An exposed β-strand poses a particular chemical problem for a binder. Its backbone offers hydrogen bonds, but water can satisfy those too, so a partner must also fit the mixture of oily and charged side chains around it. Our target was a bacterial protein containing a pyruvate/ketoisovalerate oxidoreductase catalytic domain, and our binder was a miniprotein of 71 residues. Every structure and binding effect described here was computed, not measured.

The target sequence: MTDCKLLIAGLGGQGVVFLSRLIGQTALLAGDDFITYESHGMAMRGGSVSSQVKIGQYNSPLIGQNSADILLVLAAKEYERNHHFLKPGGLALVNSETAITDLAQECQVNATGLAVTHNLTKAINLVFCGWAAEHPTFPYSFTQVQRAVETMAASPAIKTANLKALEVGRSQFQ

The starting binder: MSEAEKKLEKILKKMKKQIKKKKLDLKVEGAKLDEKSGTFYFNFYFPKSKDGTKFTIILPDKNKLPFPFKE

Predicted starting complex, target first:
């Protein structure tokens, strides 16, 4: 049984909520129990956004300070704001257009720049996710995430773009 | 009562202490089963908060897998 506490952070419009729902869907298809917590407000666009996914046998939707196993951060400036959620020895994976000197190279990626190059700017979150899913500590495999994307697609065109975005991100993991 | 509703009840009991501390009145806006994704969405809001804060708790419906995995 998978046991993992993830916090997804970013800015409004970056697809934080979609990414947390994708991880929840991946957990569902794997037969795992989970709770997702999404906050919604009038200031979500452009402001700080986070969502939380607790995979396992949990009865509390919120992740405490120093308790998250993984931070997934779609905007580099949200990394410092949310760092206090990460447990000692936990994994932070960060989308950043510029190198973050205090973060290991394998824990950061320029998914934004990669998405621009591939004309996938509406799917930066999926480019990031495809890269993150190759990380050894990520709770699910790339194939499991890919399957969840297939079940969630609103249209064939969105499905195709999202699957391409995952693969583009996957190709950057080294 | 469904397994998701039973779990939600447990979740709300654990949140009750923080709700009382903030003197906020939690209201259920609605509940929805998304059959495509096989998940229950429970929408809440705090009517007395300045920003009209809303949140969603999502739980799996283990008995209803999303299409095409419905079996």
């Amino acid at each position: 049984m998978t046991d993992c506490k993830l916090l997804i952070a970013g800015l409004g419009g970056q697809g934080v909520v979609f990414l947390s729902r994708l991880i929840g869907q991946t957990a569902l298809l794997a037969g795992d129990d989970f709770i997702t917590y999404e906050s919604h407000g009038m200031a979500m666009r452009g402001g700080s956004v986070s969502s939380q996914v607790k995979i396992g046998q949990y009865n509390s939707p919120l992740i405490g300070q120093n308790s998250a196993d993984i931070l997934l951060v779609l905007a580099a400036k949200e990394y410092e704001r949310n760092h206090h959620f990460l447990k000692p020895g936990g994994l932070a994976l960060v989308n950043s257009e510029t190198a973050i000197t205090d973060l290991a190279q394998e824990c950061q990626v320029n998914a934004t720049g990669l998405a621009v190059t591939h004309n996938l700017t509406k799917a930066i979150n999926l480019v990031f996710c495809g890269w993150a899913a190759e990380h050894p500590t990520f709770p699910y495999s790339f194939t499991q995430v890919q399957r969840a994307v297939e079940t969630m697609a609103a249209s064939p065109a969105i499905k195709t773009a999202n699957l391409k975005a995952l693969e583009v991100g996957r190709s950057q993991f080294q | 009562m469904s397994e998701a509703e039973k779990k939600l009840e447990k979740i709300l009991k654990k949140m009750k202490k923080q709700i009382k501390k903030k003197k906020l009145d939690l209201k259920v806006e609605g509940a929805k089963l998304d059959e495509k994704s096989g998940t229950f969405y429970f929408n809440f809001y705090f009517p007395k908060s300045k920003d009209g804060t809303k949140f969603t708790i999502i739980l799996p419906d283990k008995n209803k897998l999303p299409f095409p995995f419905k079996e």

In the starting model, the binder's third strand ran along the target's F34 to H40 stretch, pairing backbone to backbone. Its first helix lay against target I35, N59 and P61. A script chose the replacements, and each variant was built from the current lead and compared with it.

## Round 1: I11->L and P60->Y

For the variant with I11->L and P60->Y, predicted binding deteriorated. Binder I11, in the first helix, had rested on target I35, N59 and P61, while binder P60, in the third strand, had touched target F34. The variant could not be docked with confidence, so there were no new contacts to interpret. Tyrosine's bulk may have been hard to accommodate, but either replacement could have been responsible.

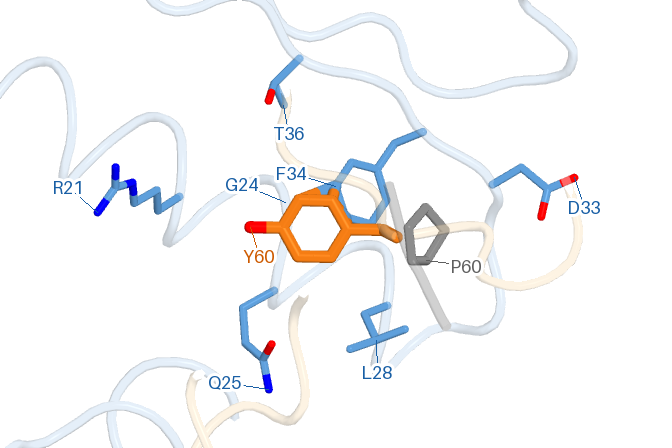
P60->Y near target L28, D33 and F34, with the old side chain in gray, the new one in orange and target residues in blue. These views use one predicted model apiece and draw its polar contacts as dashes; the text counts only contacts that most of the models share.

## Round 2: S37->L

The effect of S37->L was an improvement in predicted binding. This binder loop position had offered only a backbone hydrogen bond to target Q25. Leucine kept that bond and added side-chain packing against target Q25, T151 and M152. Covering this helical surface with a nonpolar group plausibly outweighed the loss of neighboring K36's hydrogen bond to target A153. The variant became the current lead.

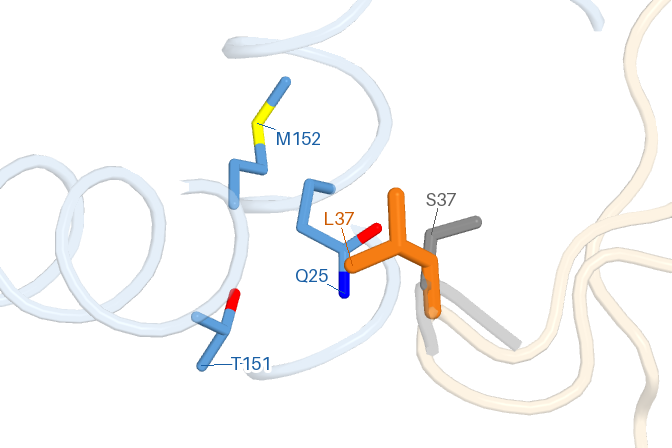
S37->L beside target Q25, T151 and M152.

## Round 3: I57->V

With I57->V, modelled binding fell below that of the current lead. Isoleucine, in the binder's third strand, had touched target P61, and valine touched both P61 and I35. Elsewhere, however, binder K7, I11 and Y41 lost packing against target I35, N59 and R21, respectively. Removing a single carbon may have subtly changed how the binder settled, and we kept isoleucine.

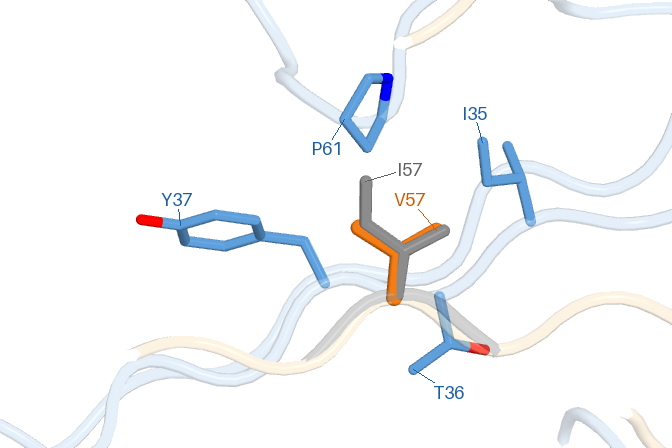
I57->V with target I35, Y37 and P61.

## Round 4: I11->Y and I57->E

After I11->Y and I57->E, the binder was expected to bind far more loosely. Both isoleucines had contacted target P61, and no reliable complex emerged without them. Putting a charge against a nonpolar patch is generally costly, and a large ring may have added crowding. Those explanations remained guesses, since the replacements came together.

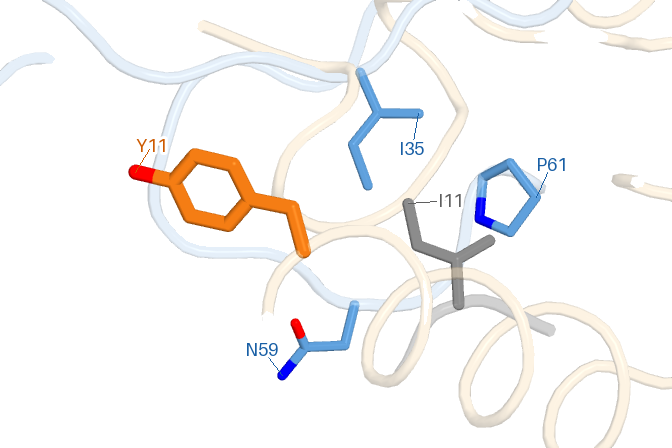
I11->Y, with the variant laid onto the earlier design's pose, near target I35, N59 and P61.

## Round 5: I58->A

For the I58->A variant, computed binding deteriorated sharply. Binder I58, in the third strand, had paired its backbone with target T36 while its side chain touched T36 and R21. Alanine preserved the pairing but no longer reached R21, and binder L37 lost its hydrogen bond to target Q25. Backbone pairing was apparently insufficient without a substantial nonpolar side chain covering the surface beside it.

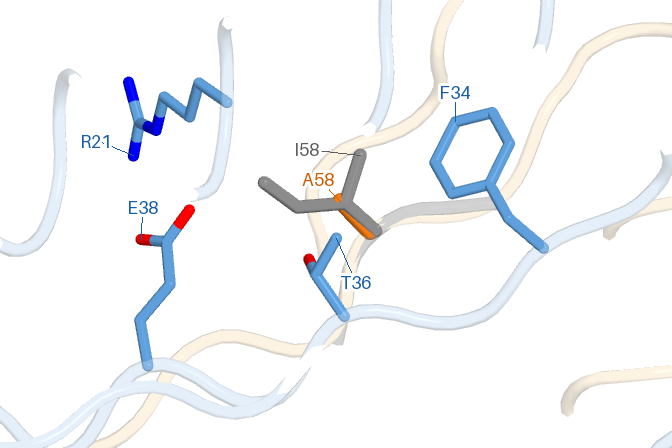
I58->A among target R21, F34, T36 and E38.

## Round 6: K7->Q

Under K7->Q, predicted engagement was comparable to the current lead's. This lysine in the binder's first helix had formed a salt bridge with target D33, packed against I35 and donated a hydrogen bond to the Y58 backbone. Glutamine only grazed those residues. Exposed polar interactions often gain little over contact with water, which could explain the indifference. The lead stayed as it was.

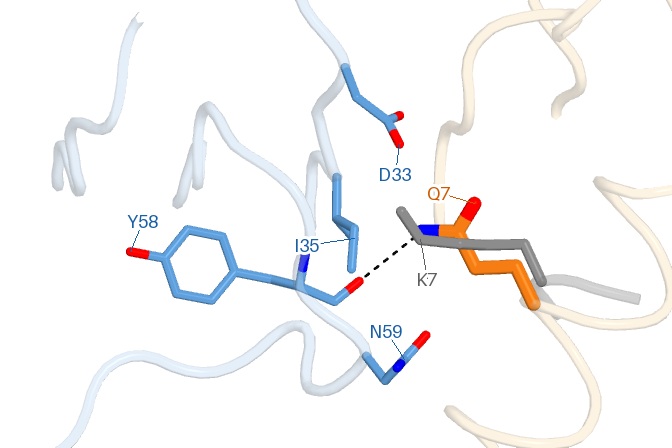
K7->Q near target D33, I35, Y58 and N59.

## Round 7: F55->L and L59->I

With F55->L and L59->I, modelled binding held steady. In the binder's third strand, leucine at 55 retained phenylalanine's contact with target Y37 and also reached S39. Isoleucine at 59 still lay against target I35. These nonpolar exchanges seemed to preserve enough coverage, even without the aromatic ring, but they offered no advantage and were not kept.

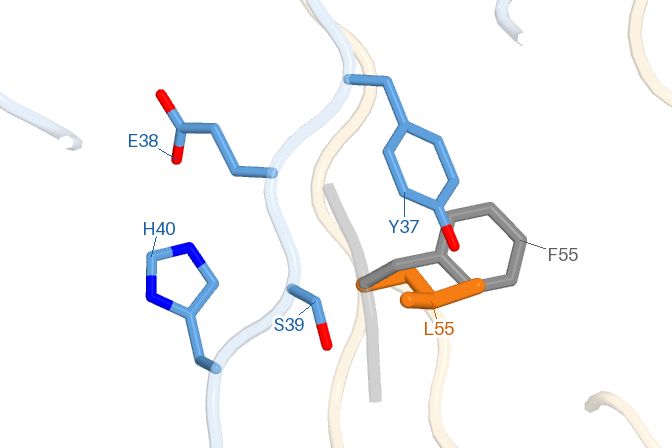
F55->L alongside target Y37 and S39.

## Round 8: I58->M and L65->G

After I58->M and L65->G, the binder was predicted to bind more loosely. Methionine maintained the strand pairing and the packing on target R21 and T36, and extended to G24 and F34. Glycine, in the binder's tail loop, gave up leucine's contact with target L28. That loss, extra loop flexibility or methionine's weaker preference for strands might each have contributed.

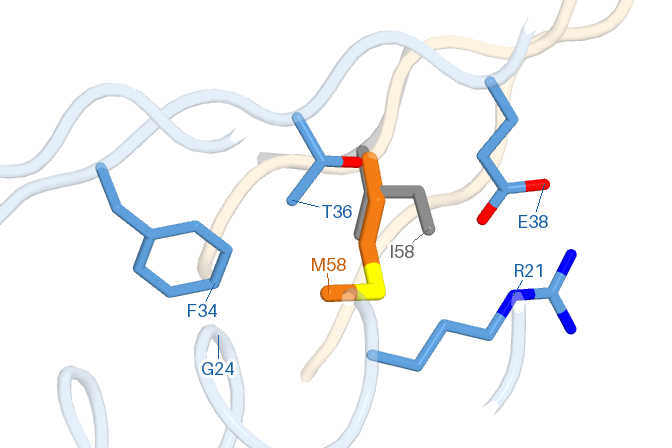
I58->M with target R21, G24, F34 and T36.

## Round 9: M15->E and P60->I

For the variant with M15->E and P60->I, predicted binding persisted essentially unchanged. Glutamate in the binder's helix lost methionine's contact with target P61, while isoleucine covered target L28 and F34 as proline had. The binder shifted, bringing its L8 onto target Y37 and L62 and its L12 onto target P61, while K7 lost its contacts. One helix placement seemed about as good as the other, and the lead was retained.

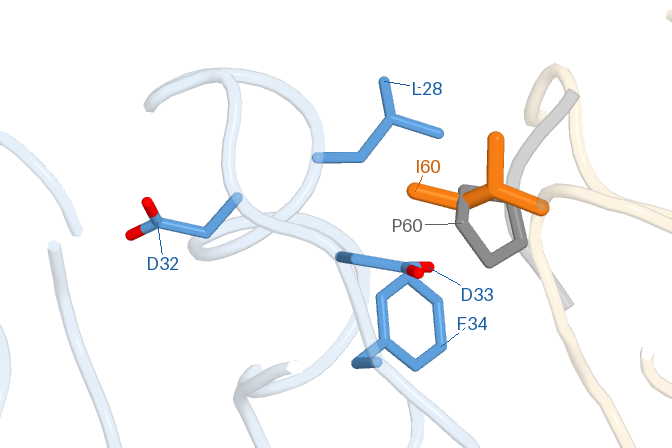
P60->I beside target L28 and F34.

## Round 10: K10->M

The effect of K10->M on computed binding was negligible. Both side chains packed against target N59 from the binder's first helix. Methionine resembles lysine's hydrocarbon stem, so the charge probably mattered little to this contact. Binder P60 slipped off target L28 without an evident penalty, and we stayed with lysine.

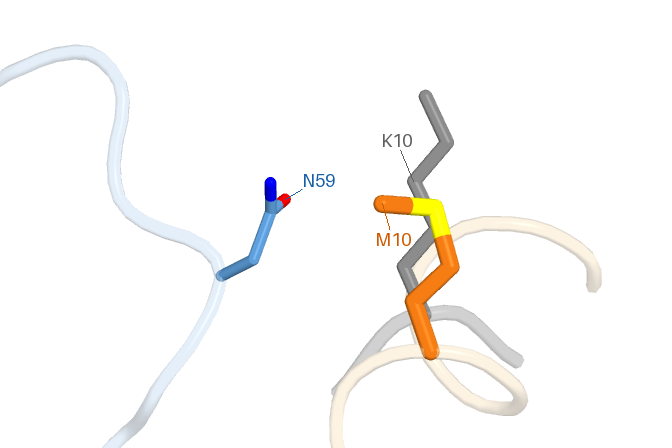
K10->M next to target N59.

## Round 11: F67->L

With F67->L, predicted binding again matched the current lead. Neither side chain made a persistent target contact from the binder's tail loop, although binder P60 once more lost touch with target L28. Exchanging nonpolar residues away from the interface apparently changed little, and the replacement was not kept.

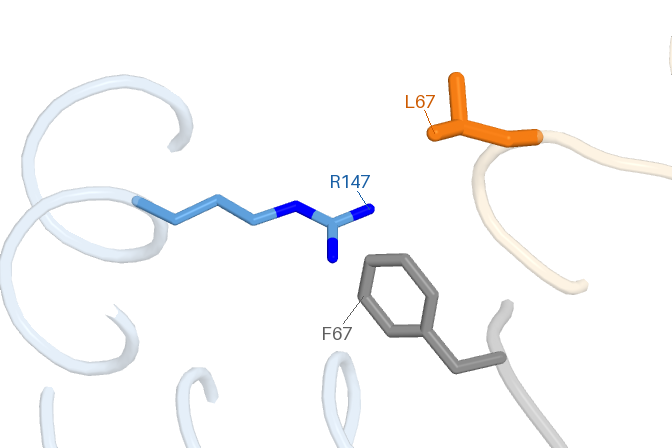
F67->L, with the old binder laid onto the new pose and target R147 drawn.

## Round 12: I11->T

After I11->T, the binder was expected to bind more tightly. Threonine abandoned isoleucine's contacts with target I35, N59 and P61, and binder K7 lost its contacts too. The binder moved, its I57 gaining target I35, its I58 gaining target F34, and its K64 backbone bonding to target D33. A smaller, more polar residue in the helix may have let the third strand seat better. This became the current lead.

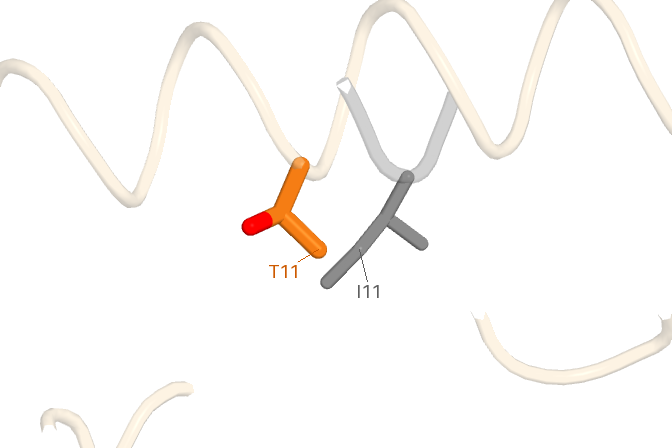
I11->T, with the old binder laid onto the new pose and no target residue close enough to draw.

## Round 13: F67->D

For the F67->D variant, predicted binding improved. Both side chains merely brushed target N59, so direct contact did not explain the gain. Elsewhere, binder I58 reached target E38, and binder K62 engaged target D33 and the G31 backbone, while binder K64 and L65 lost contacts. Aspartate may have reorganized the tail loop in a way the earlier leucine had not. We carried it forward.

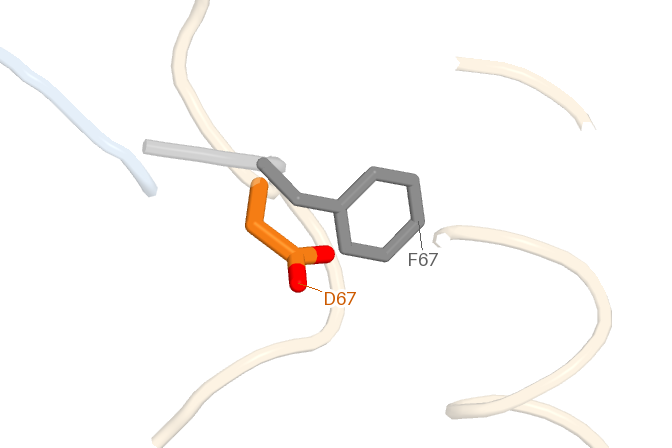
F67->D, with no target residue near enough to be shown.

## Round 14: I57->V

The effect of I57->V, now in the updated lead, was weaker computed binding. Valine touched target I35 and P61 just as isoleucine did, but binder P68 lost its contact with target I35. The local contacts offered little explanation. Still, the same penalty in different backgrounds suggested that isoleucine's extra carbon mattered.

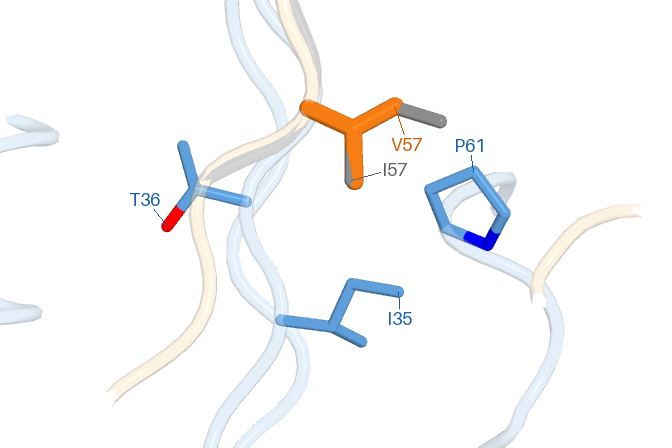
I57->V against target I35, T36 and P61.

## Round 15: T53->S and L59->M

With T53->S and L59->M, modelled binding improved over the current lead. Serine, like the threonine before it, only skimmed target H40 from a binder loop. Methionine touched target I35 more lightly than leucine had. Meanwhile, binder P66 took over from P68 on target I35, and the binder's D67 backbone bonded to target N59. The gain may have come from this tail adjustment, though neither replacement could be credited alone. Both were carried forward.

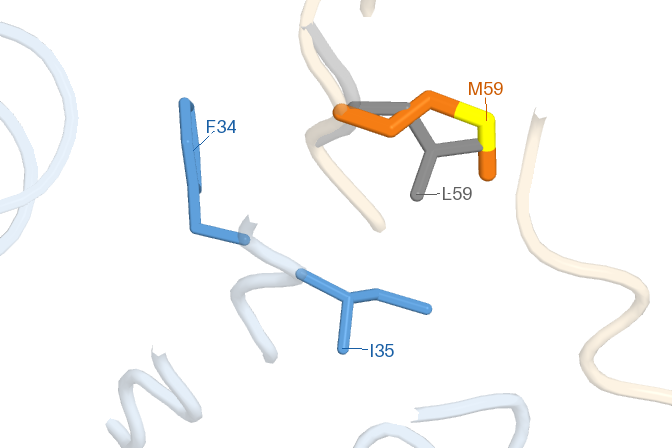
L59->M near target F34 and I35.

## Round 16: P60->Q

After P60->Q, the binder was predicted to hold the target more loosely. Glutamine kept proline's packing against target L28 and F34 and added hydrogen bonds to the target's D32 and F34 backbone. However, binder K62 lost its bond to target G31, and the tail's new contacts with target I35 and N59 disappeared. A flexible polar residue may have suited this spot less well than proline or the isoleucine tolerated in round 9.

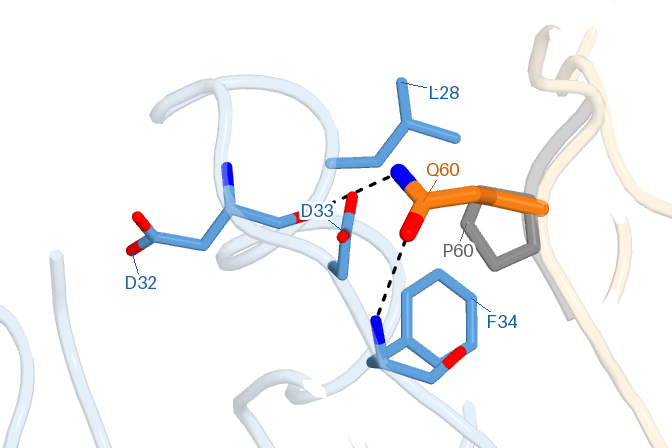
P60->Q with target L28, D32, D33 and F34.

## Round 17: D51->L

For the D51->L variant, expected binding deteriorated. Aspartate, in a binder loop, had only grazed target M42, and leucine found no lasting partner. Binder K64 gained polar contacts, including a salt bridge with target D33, but binder L37, Y41 and I58 lost packing on target T151, R21 and T36, respectively. Aspartate may have supported the loop's shape, so that replacing it disturbed distant contacts.

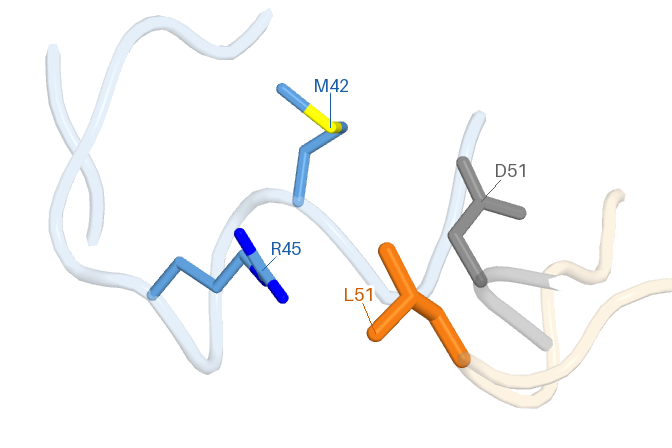
D51->L near target M42 and R45.

## Round 18: K54->R and P68->L

The effect of K54->R and P68->L was reduced predicted binding. Arginine preserved the binder strand's backbone bond with target H40, and leucine in the tail packed on target P61, which proline had scarcely reached. Yet binder Y41 left target R21, and binder K62 and D67 lost their hydrogen bonds. Removing proline's constraint may have unsettled the tail, although arginine's contribution was not tested separately.

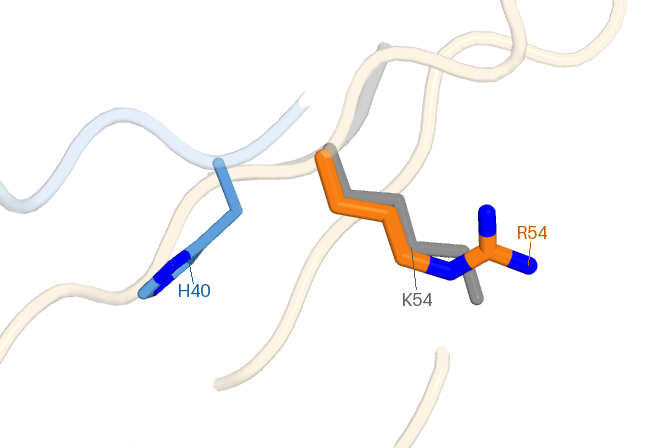
K54->R beside target H40.

## What this target wants

The best design overall came from round 15 and carried I11->T, S37->L, T53->S, L59->M and F67->D. Its predicted binding was far better than the starting binder's, with a confidently modelled interface.

Its sequence: MSEAEKKLEKTLKKMKKQIKKKKLDLKVEGAKLDEKLGTFYFNFYFPKSKDGSKFTIIMPDKNKLPDPFKE

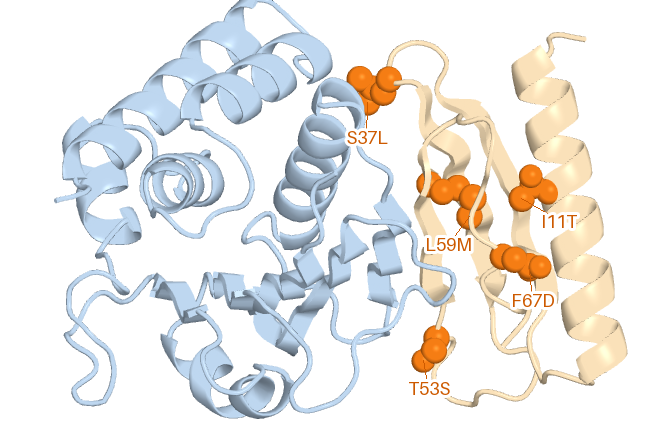
The final complex, with the target in pale blue, the binder in pale orange and the side chains that differ from the start as orange spheres.

The predictions favored a paired strand supported by well-fitted nonpolar side chains. Binder K54, T56 and I58 supplied backbone bonds to target H40, E38 and T36. Isoleucine was preferred at binder 57, over target I35 and P61, and at 58, over target R21, F34, T36 and E38. A nonpolar residue at binder 55 covered target Y37, proline at 60 suited target L28 and F34, and leucine at 37 added packing on target Q25, T151 and M152.

At the margins, the models favored threonine at binder 11 and aspartate at 67, apparently through indirect effects, with binder K62 forming a salt bridge to target D33. They argued against shrinking binder I57 or I58, placing glutamine at 60, or putting leucine in place of D51. New contacts at a replaced residue did not reliably improve predicted binding when contacts elsewhere were lost.